Fitting a minibinder to the strands and loops of a UPF0125 protein

A surface that mixes greasy side chains, charged groups and exposed backbone poses an awkward chemical problem. A binder has to cover the nonpolar parts, yet each polar group it buries gives up water and needs a new partner. The site on the bacterial UPF0125 protein VA7868_00892 was such a surface, built mostly from strands and loops.

The target sequence: MKVSVVYAMPSEQVWIPVEVDDEATLLSAIHQSDILNMFPDIQLDTQKVGVFGKVKPLDNLLSPGDRVEIYRPITWKPDDEDDDDDE

The starting minibinder: SLRKERIVKKAYEELKGIIGEDDAEFLADRMLDIDDPEISAYVLQHYFYLFQEFFRRNGIPLKYTILLARVIQKFLYEVYGVEFELEVQQ

Co-folded model of the target and the binder:
């Protein structure tokens, strides 16, 4: 099946089409794309990944046409106060 | 919540004039679905830089990239109280 792996930066975006097995996961597509060698600073243990703007675990199965997205680290340190926004 | 829904509705109306109705609806749905401020910033940053590249490749004026950044940053501030700066580039 055909999927893609995407990593977006302010001055450069990489969009890699990948043909994967029917049992492929986000992690297997990321490895097969070779994007980790292109951007060795990507740390999958701390950075979120997702499909079409929805965060997914690395072992989640893919569907044909999925866009696997690796999200950049953010540069601010958010306050851990979570009591203001959930009401 | 009603407050978040009002803020997202305002963002959606602004986004329609910047990225078109379908893409504005997509981002607005993400804004509503995501409740964590860090995850919201991760996802919106990702799509901002994809739109910036699209605008650059298609010769769309820089002012639209600036407007898109302002809508996203305003949303993050109004809903979560965070100041997040997107990097606008030509």
């Amino acid at each position: 099946m055909k999927v893609s792996v995407v990593y977006a930066m302010p001055s450069e975006q990489v969009w890699i089409p990948v043909e994967v097995d029917d049992e492929a996961t986000l992690l297997s597509a990321i490895h097969q794309s070779d994007i980790l060698n292109m951007f060795p600073d990507i740390q999958l243990d701390t950075q979120k990944v997702g499909v079409f703007g929805k965060v997914k675990p690395l072992d989640n199965l893919l569907s044909p046409g999925d866009r696997v997205e690796i999200y950049r680290p953010i540069t601010w340190k958010p306050d851990d106060e979570d009591d203001d926004d959930d009401e | 919540s009603l407050r978040k829904e009002r803020i997202v509705k305002k963002a959606y109306e602004e986004l329609k004039g910047i990225i078109g109705e379908d893409d504005a609806e997509f981002l607005a749905d993400r804004m509503l679905d995501i409740d964590d401020p860090e995850i919201s910033a991760y996802v919106l940053q990702h799509y901002f830089y994809l739109f910036q590249e699209f605008f650059r490749r298609n010769g769309i004026p820089l002012k639209y990239t600036i407007l898109l950044a302002r809508v996203i940053q305003k949303f993050l501030y109004e809903v979560y109280g965070v100041e997040f700066e997107l990097e606008v580039q030509q």

All structures and binding changes described here came from computation, and none was measured.

The binder's third helix made most of the starting interface. At one end, A41 and Y42 lay against target I74. In the middle, V43 and H46 met target Y71, while Y47 hydrogen-bonded to target R67, E69 and the backbone of G53. Farther along, Y49 covered target A8, M9 and P10. The binder's tail added contacts at target I74, W76 and P10. In each round, a script mutated the baseline, meaning the best design so far, and the variant was ranked against it. Mutations always refer to the binder.

Round 1 combined H46M, Y49N and V82N, which were predicted to make the binder far less potent than the baseline. H46 had rested on target V6, E69 and Y71, Y49 on target A8 through P10, and V82 on target W76. The variant could not be placed reliably, so its contacts were unknown. Losing two rings and a nonpolar tail contact may have stripped away too much packing, but no single mutation could be blamed.

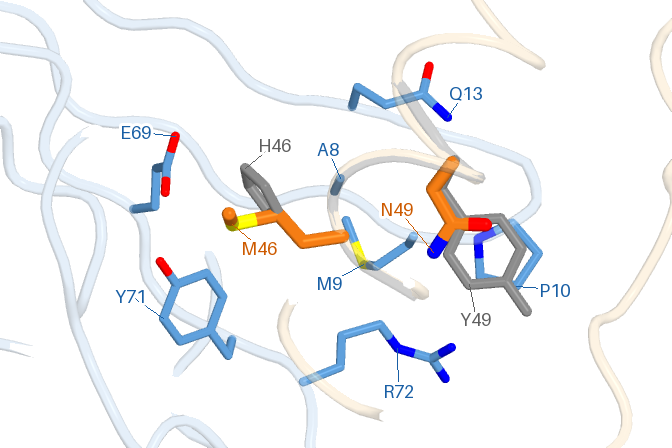
H46M and Y49N laid onto the earlier design's pose near target A8, M9, P10, E69 and Y71, with old side chains gray, new ones orange and target residues blue. Throughout, dashed lines are the polar contacts of just the one model drawn; the text counts only contacts that most of the models share.

Round 2, with V43Y, Y47N and F84L, gave a binder that was likely looser than the baseline. V43 had sat against target G53 and Y71, Y47 had supplied its hydrogen bonds, and F84 had covered target I74 and W76. Again the model settled on no trustworthy arrangement. Tyrosine might have crowded the valine's space, and asparagine might have fallen short of the partners that Y47 reached.

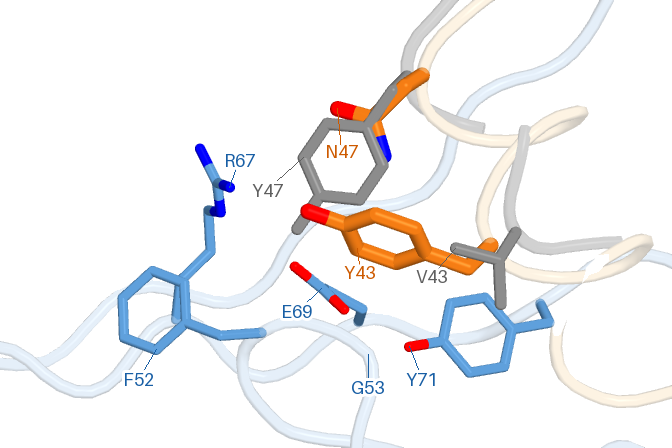
V43Y and Y47N beside target F52, G53, R67, E69 and Y71.

In round 3, A41L, H46W and Q89S left computed affinity greatly diminished. A41 had nestled against target I74 and W76, H46 against the target's strands, and Q89 against target P10. Two of the replacements added bulk to the helix's binding face, which suggested crowding, though there was no dependable structure to confirm it.

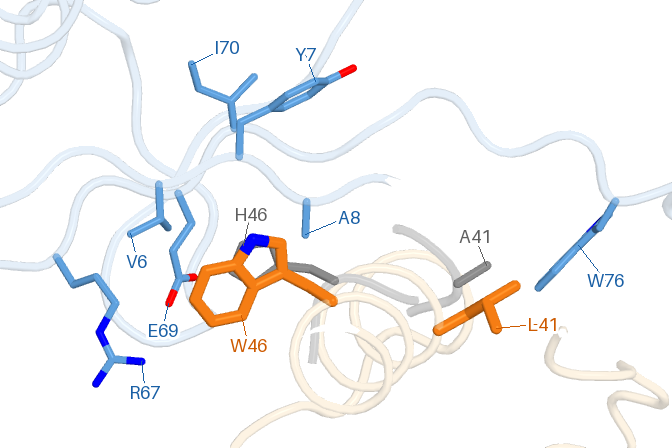
H46W and A41L with target V6, A8, E69, I70 and W76.

For round 4's V43Y, Q45E and F84W, the predicted outcome was a large loss of affinity. Q45 had only grazed target R72, P73 and I74, while the other mutations enlarged side chains already in contact with the target. How this variant would sit was uncertain. Both variants carrying V43Y had now fared poorly, hinting at limited room beside target G53 and Y71, although that mutation was never tested alone.

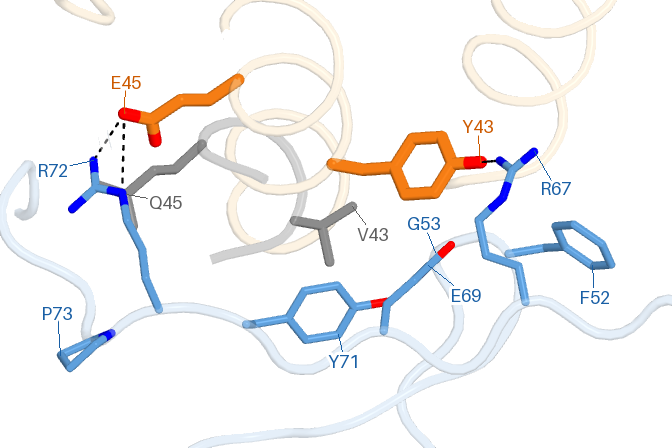
V43Y and Q45E near target G53, Y71, R72 and P73.

Round 5 made the single mutation E53N, which was predicted to render the binder far more potent. The glutamate had simply leaned on target Q13. Asparagine hydrogen-bonded to Q13 and to the backbone of target M9 and E12, and also rested against E12. Its amide can both donate and accept hydrogen bonds, whereas a carboxylate can only accept them, which probably suited this turn of exposed backbone. Removing a negative charge near target E12 may also have helped. E53N was carried forward.

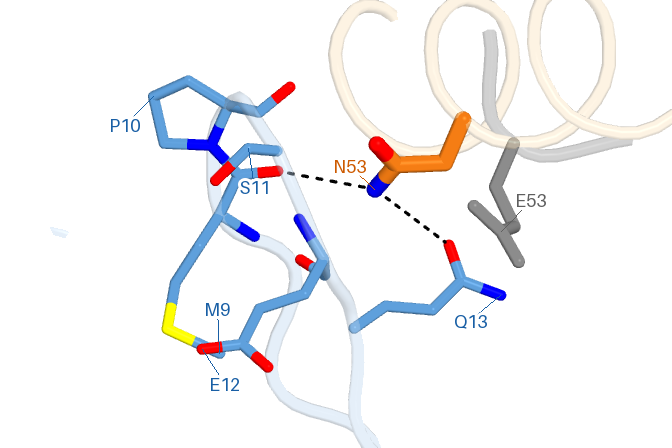
E53N against target M9, P10, S11, E12 and Q13.

Round 6 tried H46W alone, and the binder was likely much looser than the new baseline. Histidine had touched target E69 and Y71. Tryptophan kept those contacts, reached target V6 and A8, and hydrogen-bonded to the backbone of target I70. However, binder L50 lost its hold on target A8 and Q13, and binder N53 lost its bond to Q13. The double ring apparently made its own contacts at its neighbors' expense.

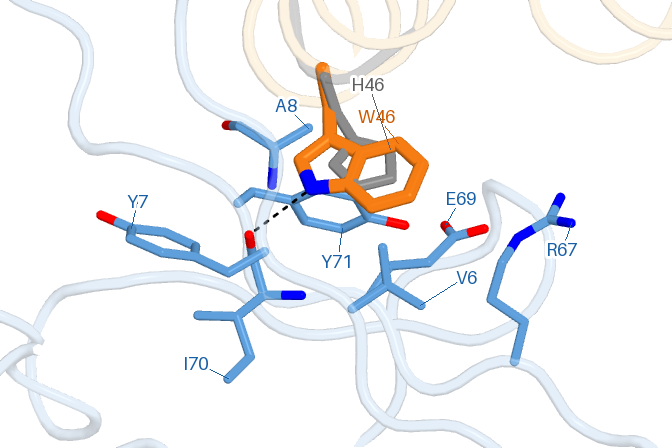
H46W among target V6, A8, E69, I70 and Y71.

In round 7, V82K and E83R improved modelled affinity over the baseline. Lysine lay against target W76, as valine had. E83 had hardly reached target W76 and K77, but R83 settled against K77 and formed a backbone-to-backbone hydrogen bond with it. Binder E85 gained a similar bond with target T75. This strand-like pairing plausibly explained the gain, though the side chain responsible was unclear. Both mutations joined the baseline.

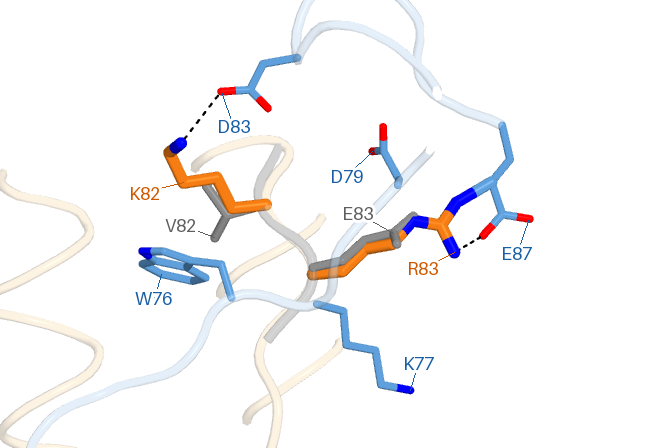
E83R and V82K near target W76, K77 and D79, with the old binder laid onto the new pose.

Round 8 brought D33E, Y42I and F84I, and the prediction was a gain of affinity. E33 brushed target K54, where aspartate had made no lasting contact. I42 kept target K48, Y71 and I74 but let go of R72 and P73, and I84 kept target I74 and W76 but released T75. Binder Q45 now pressed on target I74, while binder P37 and Y49 lost contact with target W76 and R72, respectively. Compact, branched side chains may have fitted around I74 better than rings did. All three mutations were kept, with the credit undivided.

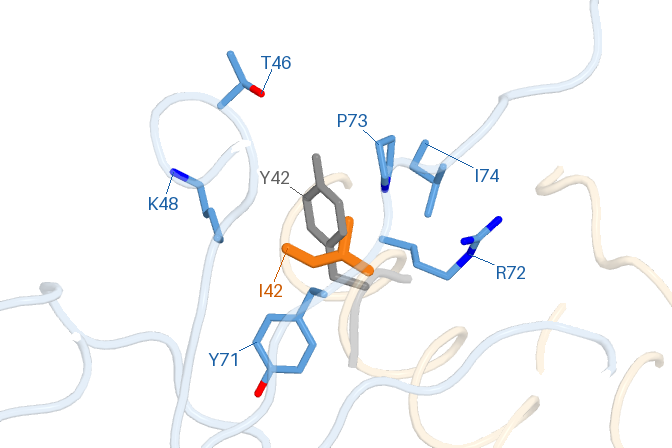
Y42I beside target K48, Y71, R72, P73 and I74.

Round 9 paired L50Q with K82L, a combination expected to make the binder less potent. L50 had covered target A8 and Q13, whereas glutamine only skimmed that patch. L82 still met target W76, but binder E38 lost its hydrogen bond to that tryptophan and binder A41 lost contact with it. Either a polar group beside the target's alanine or the disturbance around W76 could have been responsible, and neither mutation was kept.

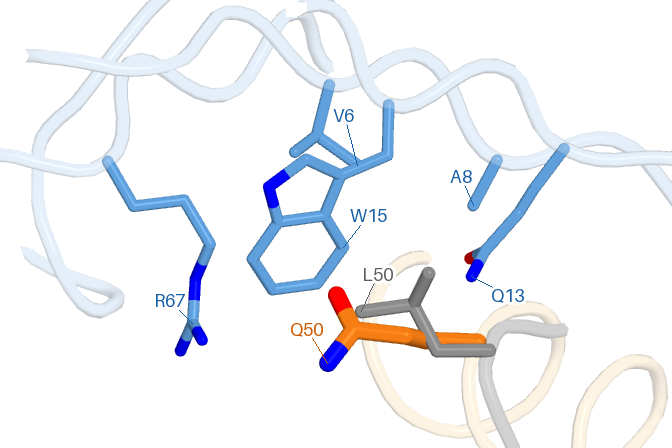
L50Q near target V6, A8, Q13, W15 and R67.

Round 10, with E33Q, Y47F and Q73M, produced a binder likely on par with the baseline, which stayed in place. Binder positions 33 and 73 had little contact before or after. Lacking tyrosine's hydroxyl, F47 gave up the hydrogen bonds to target G53, R67 and E69 and simply lay against G53. Those bonds may have been worth little more than the bonds to water they replaced.

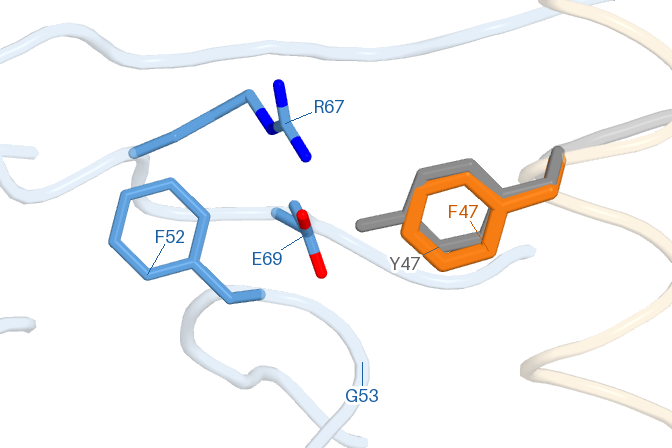
Y47F with target F52, G53, R67 and E69.

In round 11, Y49M retained the baseline's predicted affinity and was not adopted. Methionine covered target A8, M9 and P10 as tyrosine had, and also reached target R72, while binder Q45 lost its bond to the R72 backbone. An aromatic ring seemed unnecessary here.

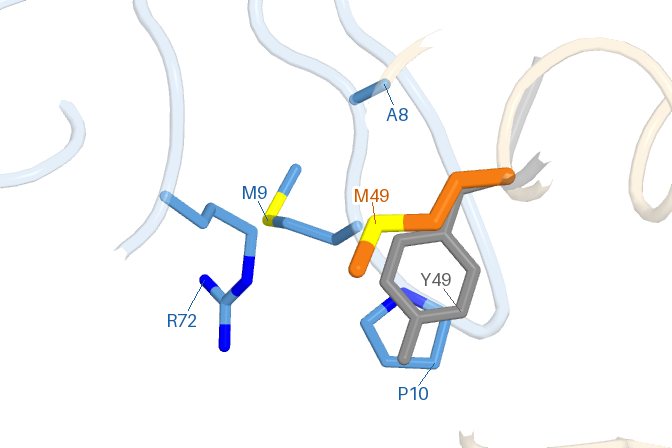
Y49M against target A8, M9, P10 and R72.

For round 12's Y77R and E85N, the computed outcome was essentially no change in affinity, so the baseline stood. Binder position 77 made no steady contact in either form. N85 stopped touching target K77 but preserved the packing and backbone bond with target T75, as might be expected of a pairing made through the main chain.

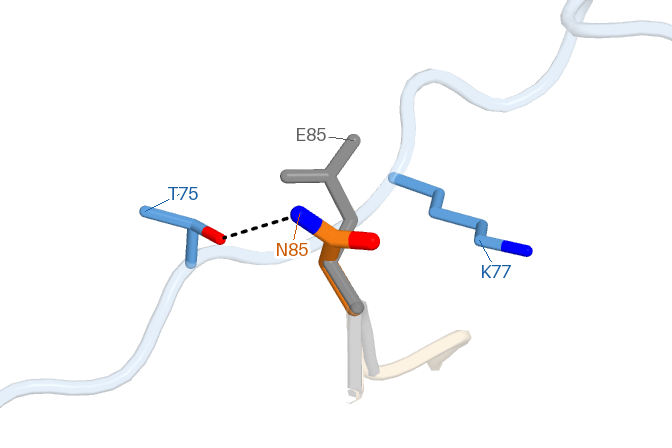
E85N beside target T75 and K77.

Round 13 introduced I42W and K82L, which were predicted to leave the binder far less potent. Tryptophan kept isoleucine's contacts with target K48, Y71 and I74 and added target Q47. L82 stayed on target W76, but binder E38 again lost its hydrogen bond there. Excess bulk at position 42 would fit round 8, yet K82L had now appeared in two poorer variants and could have shared the blame.

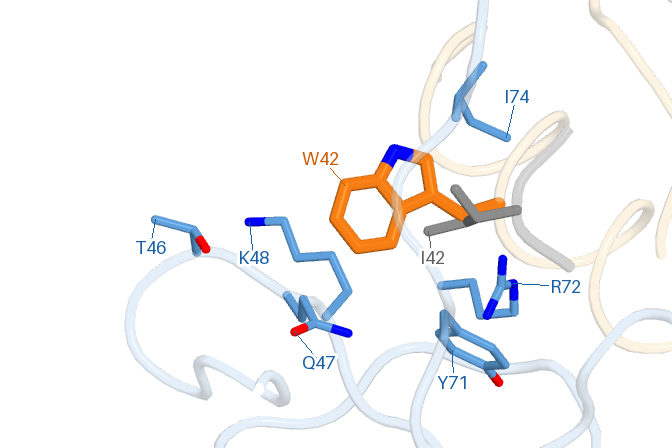
I42W among target Q47, K48, Y71 and I74.

Round 14 tested E87V, and binding was likely about as tight as the baseline's. Both glutamate and valine rested on target P10, suggesting that this contact needed only some hydrocarbon surface and no particular charge. The glutamate stayed.

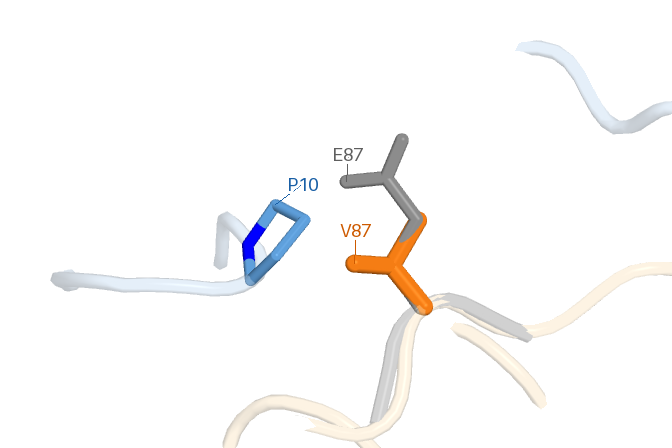
E87V next to target P10.

In round 15, I42A, H46F and L50A left modelled affinity about where it was, and none was carried forward. A42 barely reached target Y71 and I74, and A50 was similarly distant from target A8 and Q13. F46 kept histidine's contacts with target E69 and Y71 and added V6 and A8. Its broader packing may have offset the two truncations, or the longer side chains may have contributed little.

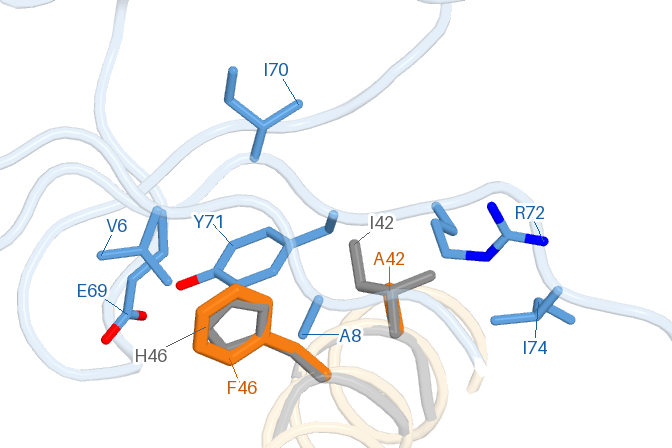
H46F and I42A with target V6, A8, E69, Y71 and I74.

Round 16 made Y49S, and the prediction was no real change in affinity. Serine lost target P10, kept A8 and M9, and hydrogen-bonded to target R72, perhaps trading packing for a polar contact. Tyrosine remained, but this tolerance made Y49N a less likely sole cause of the result in round 1.

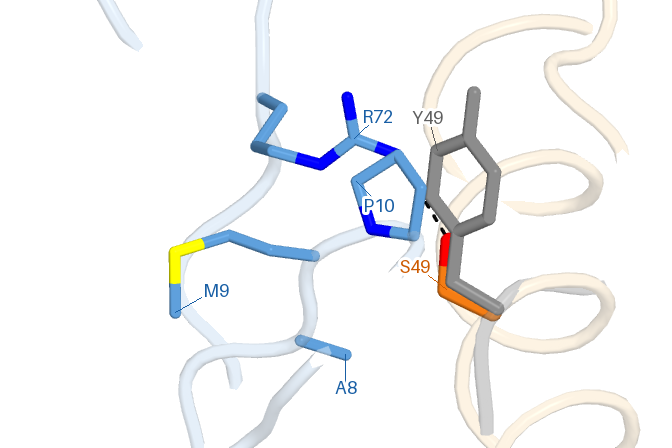
Y49S near target A8, M9, P10 and R72.

Round 17 tried E38L, which was expected to leave the binder about equally potent. Glutamate had touched and hydrogen-bonded to target W76. Leucine lay on target I74 instead, and binder I39 picked up target V55. The new packing may have compensated, so losing the W76 bond did not by itself explain rounds 9 and 13. The baseline was unchanged.

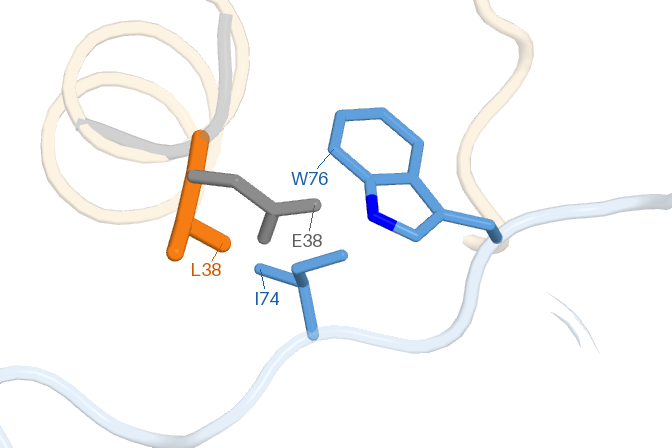
E38L beside target I74 and W76.

The best design overall was the baseline set in round 8, carrying D33E, Y42I, E53N, V82K, E83R and F84I. It ranked far above the start in predicted binding, and its interface was modelled with confidence.

Its sequence: SLRKERIVKKAYEELKGIIGEDDAEFLADRMLEIDDPEISAIVLQHYFYLFQNFFRRNGIPLKYTILLARVIQKFLYEVYGKRIELEVQQ

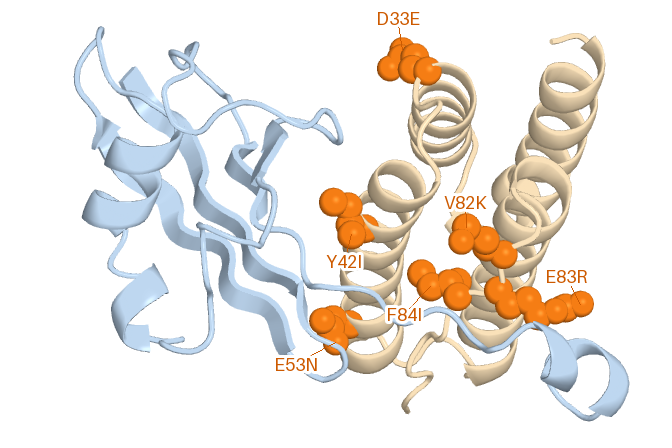
The whole final complex, with the target pale blue, the binder pale orange and side chains that differ from the start as orange spheres.

The predictions favored a binder that engaged the target's backbone at both ends of the site. The clearest preference was for asparagine over glutamate at binder position 53, where a short, neutral amide could bond to the target's turn from M9 to E12. At the other end they favored a tail carrying K82 and R83, with positions 83 and 85 paired to the backbone of target K77 and T75. Around target Y71, I74 and W76, the preferred design used compact nonpolar side chains: A41, I42, V43 and I84. A single ring sufficed at binder positions 46 and 47, while positions 38, 49, 85 and 87 tolerated quite different chemistry.

The main thing to avoid was excess bulk on the helix's binding face, most clearly tryptophan at 46. Tryptophan at 42, tyrosine at 43, glutamine at 50 and leucine at 82 were also suspect, though each was seen only alongside other mutations. Against this target, the predictions favored side chains that fitted their own place and left their neighbors' contacts intact.